Researcher: The target is 30S ribosomal protein S25e from Thermoprotei, with this sequence: MSRRREKGESVELPPDVPRELFEKLRRDVGKGALRALTPYSLAQEYGIKISTAKKLLREAARHGLLELYSGGRRTPIYLARKK

The starting minibinder is: GRRRRREAEEEEDDEEETAEDILDDMEDMRPTFRDLRRIARRLRRKAEEARRRGDEEEEEEAEELYEAILELIRNMRRFYFKLRRRLRRLLRNS

Folding the sequences together gives this model.
């Protein structure tokens, strides 16, 4: 009954979030390569615009890959979730 | 074929950066540095408290996160100075 929600959520990304970058982020977080991130550090790491990095991190948090730890919406700091 | 020249040019134009864009990014980074330093101090204190209680698992977790925050601060400082250098270059060329 609820198993389809998990798959549907993992396939739906906003049109302004590149799927290939999201999948790269999922892999890097999952293998422990990225444990603490800001939009600025992700933009540097992936060679992307900060605005894109903000969108990626927000979607990663929405999908449970990252957790917004501090800074709120003004200064977001994300940590990899322990699983 | 000779029909695909227009689309490549559009993507190249998207990479142009202005001095104002760089200034905005640098301004946005200031509060993040402050927050990261605050988090690092809190994690250091948490590790110290765990050590006093003999809670080795909590101490190790706090220390690992502390190290991740320090590395993040170092990476962001490097990026900030990279932006500043790029800004100076743009202003001299204008």
């Amino acid at each position: 009954m609820s198993r389809r929600r998990e798959k549907g959520e993992s396939v739906e990304l906003p049109p302004d979030v590149p799927r290939e970058l999201f999948e790269k982020l999922r892999r890097d977080v999952g293998k422990g390569a990225l444990r603490a991130l800001t939009p600025y550090s992700l933009a540097q790491e992936y060679g992307i615009k900060i605005s894109t990095a903000k969108k990626l991190l927000r979607e990663a948090a929405r999908h449970g890959l990252l957790e917004l730890y501090s800074g709120g919406r003004r200064t977001p700091i994300y940590l990899a979730r322990k699983k | 074929g000779r029909r695909r020249r227009r689309e490549a040019e559009e993507e190249e134009d998207d990479e142009e950066e202005t001095a104002e864009d760089i200034l905005d990014d640098m301004e946005d980074m200031r509060p993040t540095f402050r927050d990261l330093r605050r988090i690092a101090r809190r994690l250091r204190r948490k590790a110290e408290e765990a050590r006093r209680r003999g809670d080795e698992e909590e101490e190790e977790e706090a220390e690992e996160l502390y190290e991740a925050i320090l590395e993040l601060i170092r990476n962001m400082r490097r990026f900030y100075f990279k932006l500043r250098r790029r800004l100076r270059r743009l202003l001299r060329n204008s």

Modeller: All the structures and binding outcomes here are computational predictions, and none has been measured.

Researcher: What does F79V, in the binder's third helix, do?

Modeller: It is expected to enhance affinity. The phenylalanine lies against target Y40, Q44 and I50, while valine reaches only Q44. Elsewhere, binder D25 picks up target Y40, but binder T32 and L65 lose touch with target Y40 and L79. Lost contacts don't explain a gain, though a smaller side chain may let the helices settle more comfortably. This candidate becomes the reference.

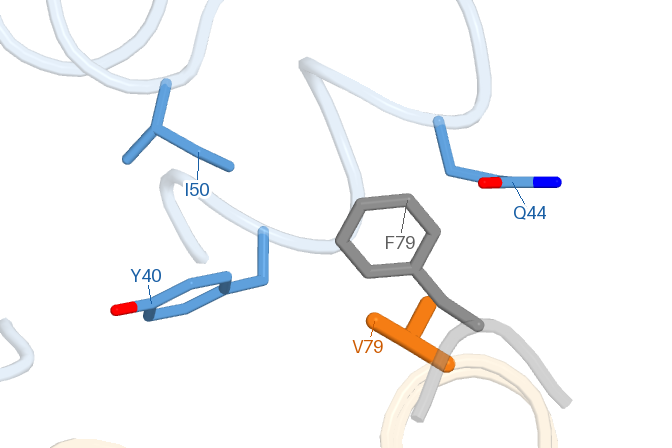
Binder mutation F79V beside target Y40, Q44 and I50, with the old side chain gray, the new one orange and target residues blue. The close-ups each come from a single predicted structure, whose polar contacts are dashed; the description keeps to bonds found in a majority of the models.

Researcher: And D35F, in the second helix?

Modeller: Computed binding goes down. In the reference, the aspartate only grazes target S70, G71 and I77. Phenylalanine rests on I77, but that hydrophobic contact may not repay the cost of fitting in a ring. D35 stays.

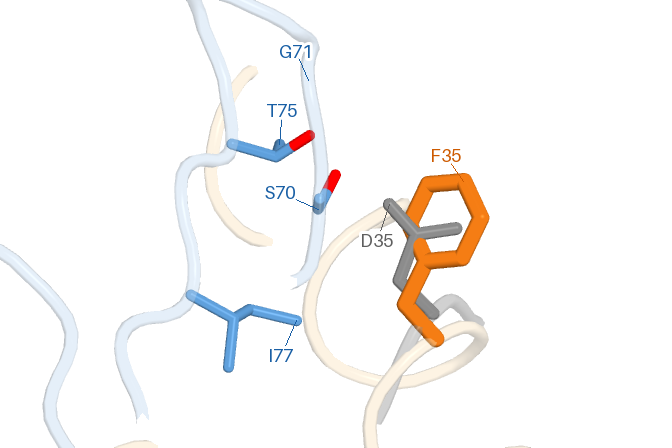
D35F with target S70, G71, T75 and I77.

Researcher: How does E64D, in the third helix, compare?

Modeller: It scores about level with the reference. Glutamate forms a salt bridge with target R35, and aspartate keeps it despite being one carbon shorter. The reference keeps E64.

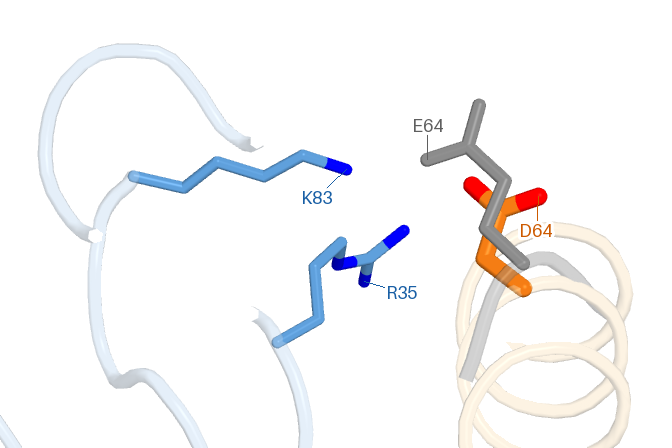
E64D with target R35 and K83.

Researcher: What about E56A, earlier in that helix?

Modeller: Predicted binding is essentially unchanged. Neither side chain makes lasting contact with the target, so removing the charge probably matters little to the interface. The mutation is not kept.

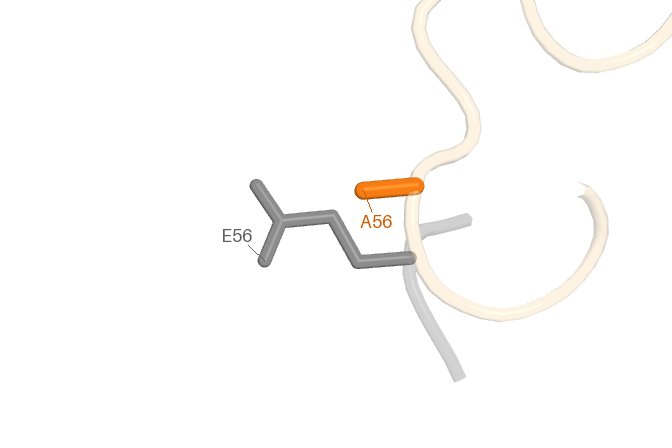
E56A, with no target residue near enough to draw.

Researcher: What happens with L72R, also in the third helix?

Modeller: The candidate is far less likely to bind, by the model. Leucine nestles against target A36, L37 and T38, whereas with arginine no reliable binding arrangement emerges. A long, charged side chain is probably hard to bury where leucine fits snugly. L72 stays.

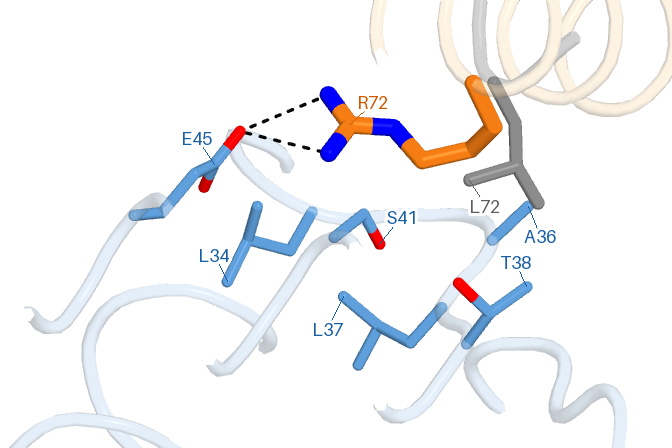
L72R with target L34, A36, L37, T38, S41 and E45.

Researcher: How does L36F fare in the second helix?

Modeller: It is predicted to bind worse. Leucine touches target I77, and the ring extends that to T38 and T75. Binder P31 and L65 gain contacts with target R74 and L79, but binder M76 comes away from target T38. The ring may be crowding a useful neighbour, so the reference stands.

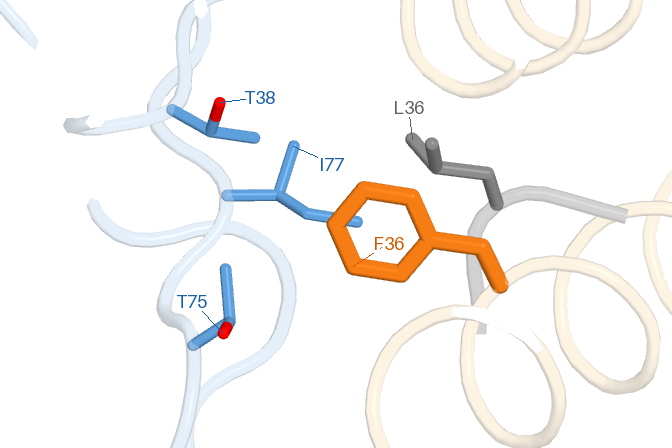
L36F with target T38, T75 and I77.

Researcher: What does the model make of D35Y?

Modeller: This mutation is expected to reduce affinity. Unlike the lightly touching aspartate, tyrosine hydrogen-bonds to target S70 and lies against S70, G72 and I77. Those contacts don't explain the drop. With phenylalanine also losing, I infer that this site favors a small or acidic residue over a ring. D35 remains.

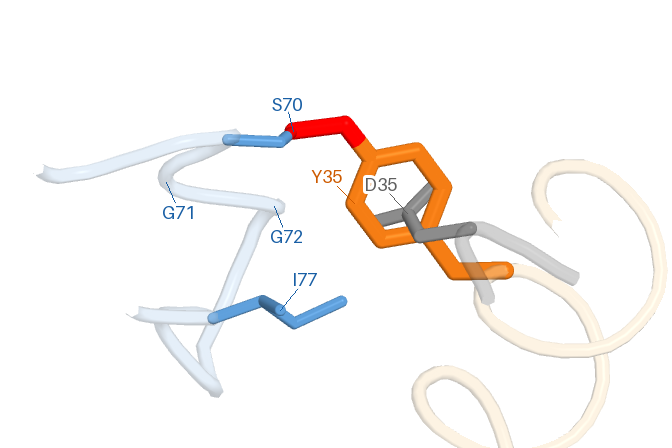
D35Y with target S70, G71, G72 and I77.

Researcher: Suppose E64R reverses the charge at binder position 64.

Modeller: Computed binding hardly moves. The salt bridge to target R35 disappears, and arginine merely brushes target R35 and K82. Since glutamate, aspartate and arginine fare alike, that bridge seems to contribute little, perhaps because water competes for it. The reference is unchanged.

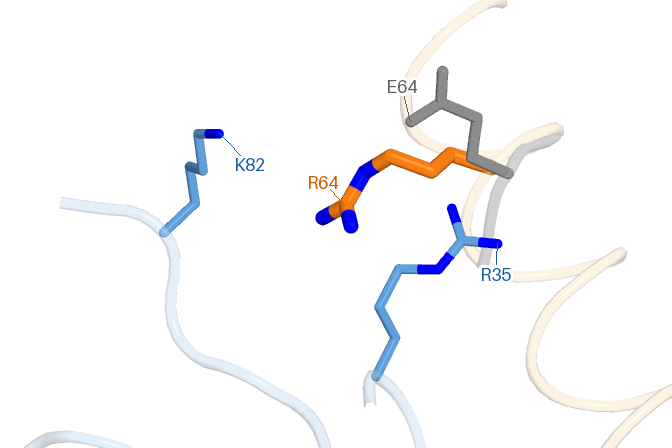
E64R with target R35 and K82.

Researcher: And A68G, in the third helix?

Modeller: It scores far below the reference. Both residues make only glancing contact with target R35 and A36. Binder P31 gains target R74, while binder M76 loses target Y40. These shifts hardly account for so large a drop, but glycine favors a helix much less than alanine and may loosen the segment carrying binder L72 and M76. A68 stays.

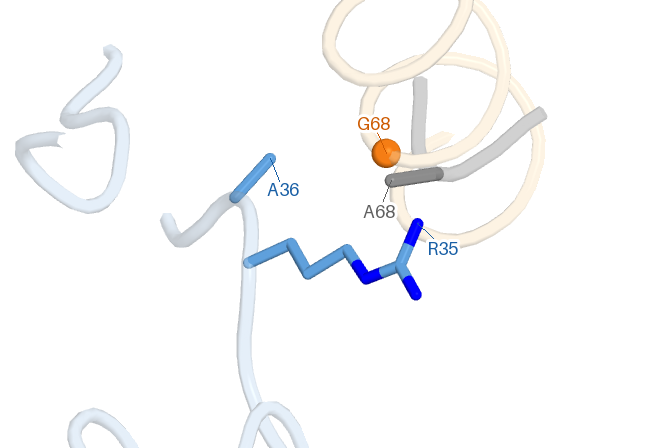
A68G with target R35 and A36.

Researcher: What is the prediction for M29P, in the second helix?

Modeller: Computed binding goes down sharply. Methionine leans on the ring of target Y40, but proline holds no stable target contact, and the binder shifts position. Proline lacks the backbone hydrogen that a helix needs, so distortion and lost packing could both contribute. M29 is retained.

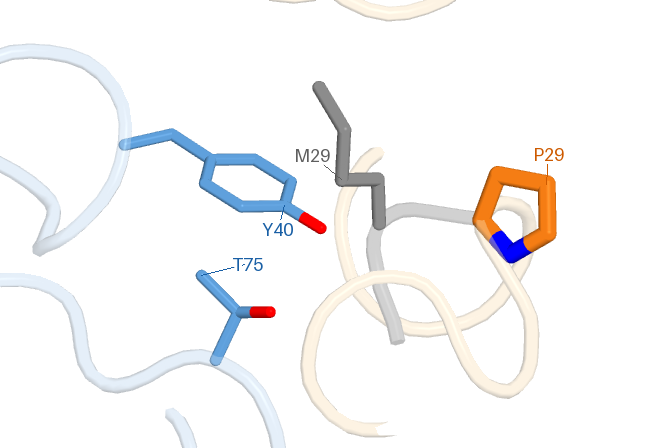
M29P with target Y40 and T75.

Researcher: How about lysine at binder position 36, L36K?

Modeller: It is about as likely to bind as the reference, by the model. Lysine keeps leucine's contact with target I77, adds T75 and hydrogen-bonds to the T75 backbone. Binder E15 gains a backbone hydrogen bond with target K49, and binder L65 meets target Y69 and L79, but binder M76 loses target T38 and Y40. The gains and losses may cancel, and L36 stays.

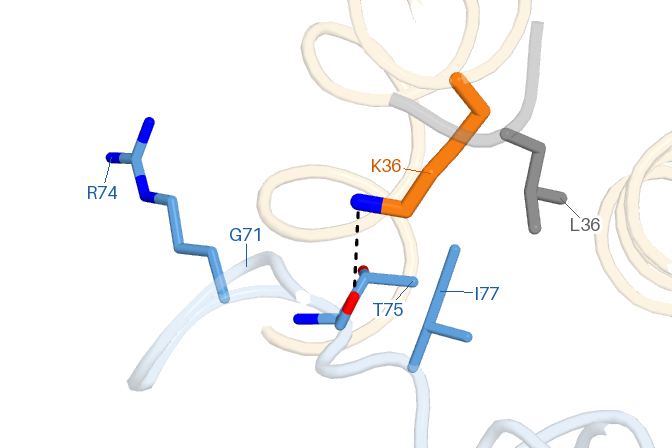
L36K with target G71, R74, T75 and I77.

Researcher: What does L65M do in the third helix?

Modeller: The candidate is predicted to bind better. Leucine only skims target R35 in the reference, while methionine settles against both R35 and L79. Its longer, flexible chain probably bridges the gap to that hydrophobic strand residue. The reference now carries F79V and L65M.

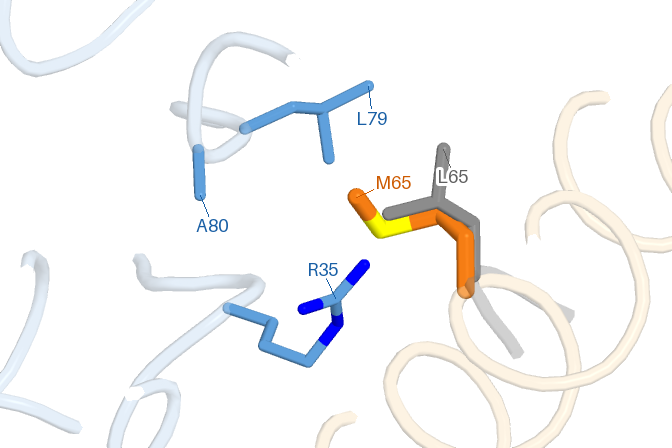
L65M with target R35, L79 and A80.

Researcher: And D25W, in the second helix?

Modeller: Expected affinity stays about the same. Aspartate both touches target Y40 and hydrogen-bonds to it. Tryptophan gives up that bond and covers target Y40 and I50, while binder D28 now hydrogen-bonds to Y40. It looks like an even trade, and D25 is kept.

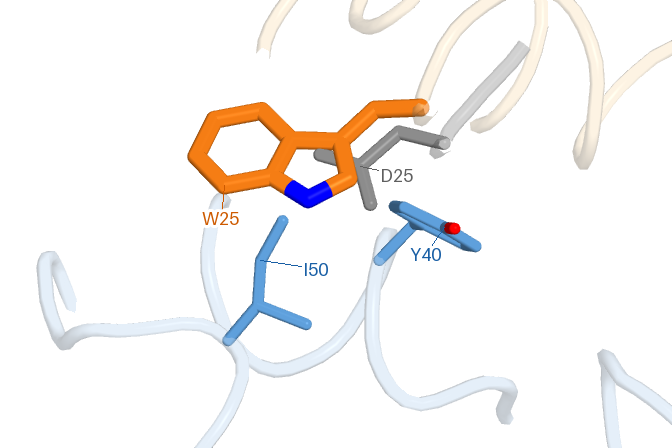
D25W with target Y40 and I50.

Researcher: Where does L36I come out?

Modeller: It scores roughly the same as the reference. Isoleucine sits on target I77 just as leucine does, although binder D28 loses a backbone hydrogen bond with target T75. Position 36 seems to accept varied aliphatic chains, even lysine's, more readily than a phenyl ring. Leucine remains.

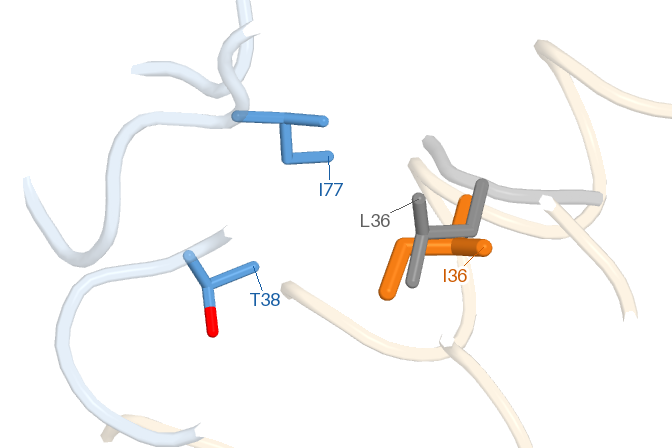
L36I with target T38 and I77.

Researcher: What about D13E, in a binder loop?

Modeller: Computed binding shows no real change. Aspartate is only just in touch with target K49, and glutamate finds no consistent partner. Binder D28 gains contact with target R74, to no evident benefit. This loop position appears peripheral, and the reference keeps D13.

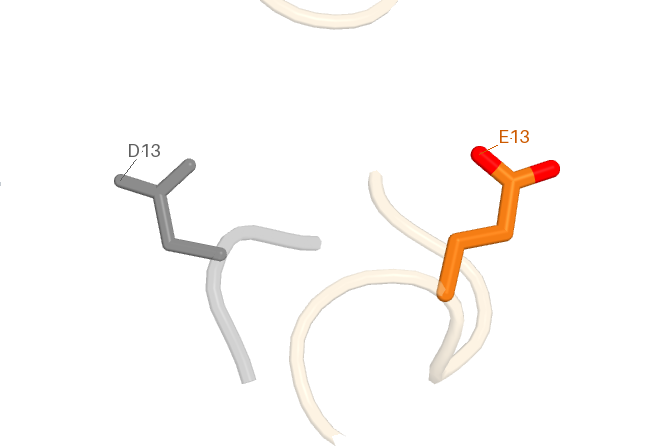
D13E, with the old binder laid onto the new pose and no target residue near enough to draw.

Researcher: How does T32M, in the second helix, turn out?

Modeller: It is expected to enhance affinity greatly. Threonine contacts target T75 and I77. Methionine keeps T75 and trades I77 for T38 and Y40, while binder D28 loses its backbone hydrogen bond with target T75. The longer nonpolar chain probably fills the space between those target residues, and methionine also suits a helix better than threonine. This becomes the reference.

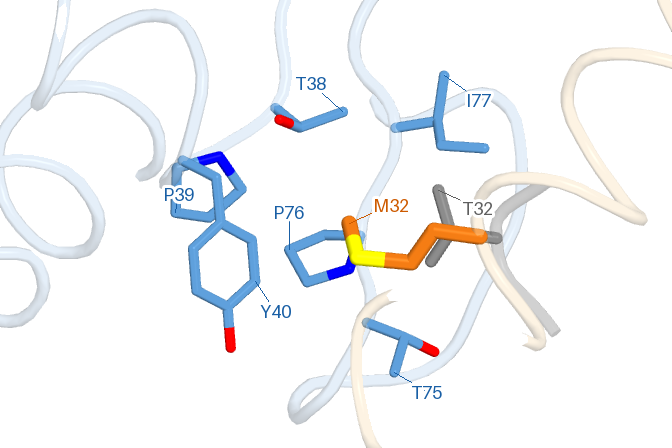
T32M with target T38, P39, Y40, T75, P76 and I77.

Researcher: Which design is best overall?

Modeller: The one combining F79V, L65M and T32M. It is predicted to bind far better than the start, and the model is confident of its interface. Its sequence is: GRRRRREAEEEEDDEEETAEDILDDMEDMRPMFRDLRRIARRLRRKAEEARRRGDEEEEEEAEEMYEAILELIRNMRRVYFKLRRRLRRLLRNS

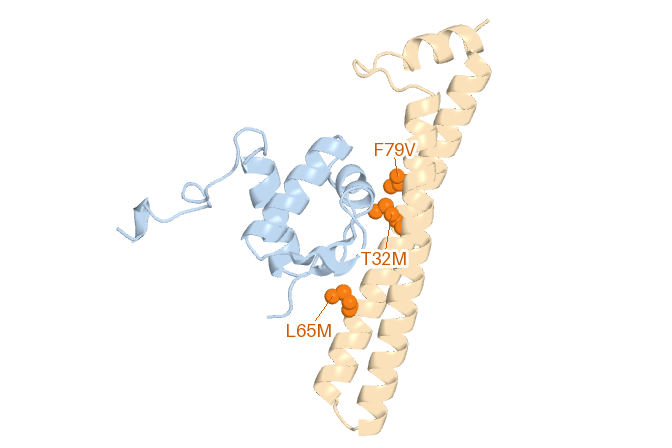
The whole final complex, with the target pale blue, the binder pale orange and side chains that differ from the start as orange spheres.

Researcher: What does this target want from a binder?

Modeller: The predictions favor two helices laying mostly nonpolar, nonaromatic side chains across the target's A36 to Y40 stretch and its neighbouring strands. Binder M29, M32, M76 and V79 gather around target Y40, with flexible methionine favored at 32 and compact valine at 79. Binder L72 covers target A36, L37 and T38, with helix-friendly A68 a turn away. On the strands, binder M65 reaches target L79, while binder L36 and I39 rest on target I77, position 36 taking leucine, isoleucine or lysine about equally.

The polar contacts look more negotiable. Binder D28, E61 and E64 form salt bridges with target R74, K82 and R35, but of those positions only 64 is varied, and it tolerates even a reversed charge. Binder positions 13, 25 and 56 also accept their substitutions.

The predictions argue against arginine at binder position 72, proline at 29, glycine at 68, and aromatic rings at 35 and 36. They favor intact helices and side chains that fit the available space, since added contacts alone often bring no computed gain.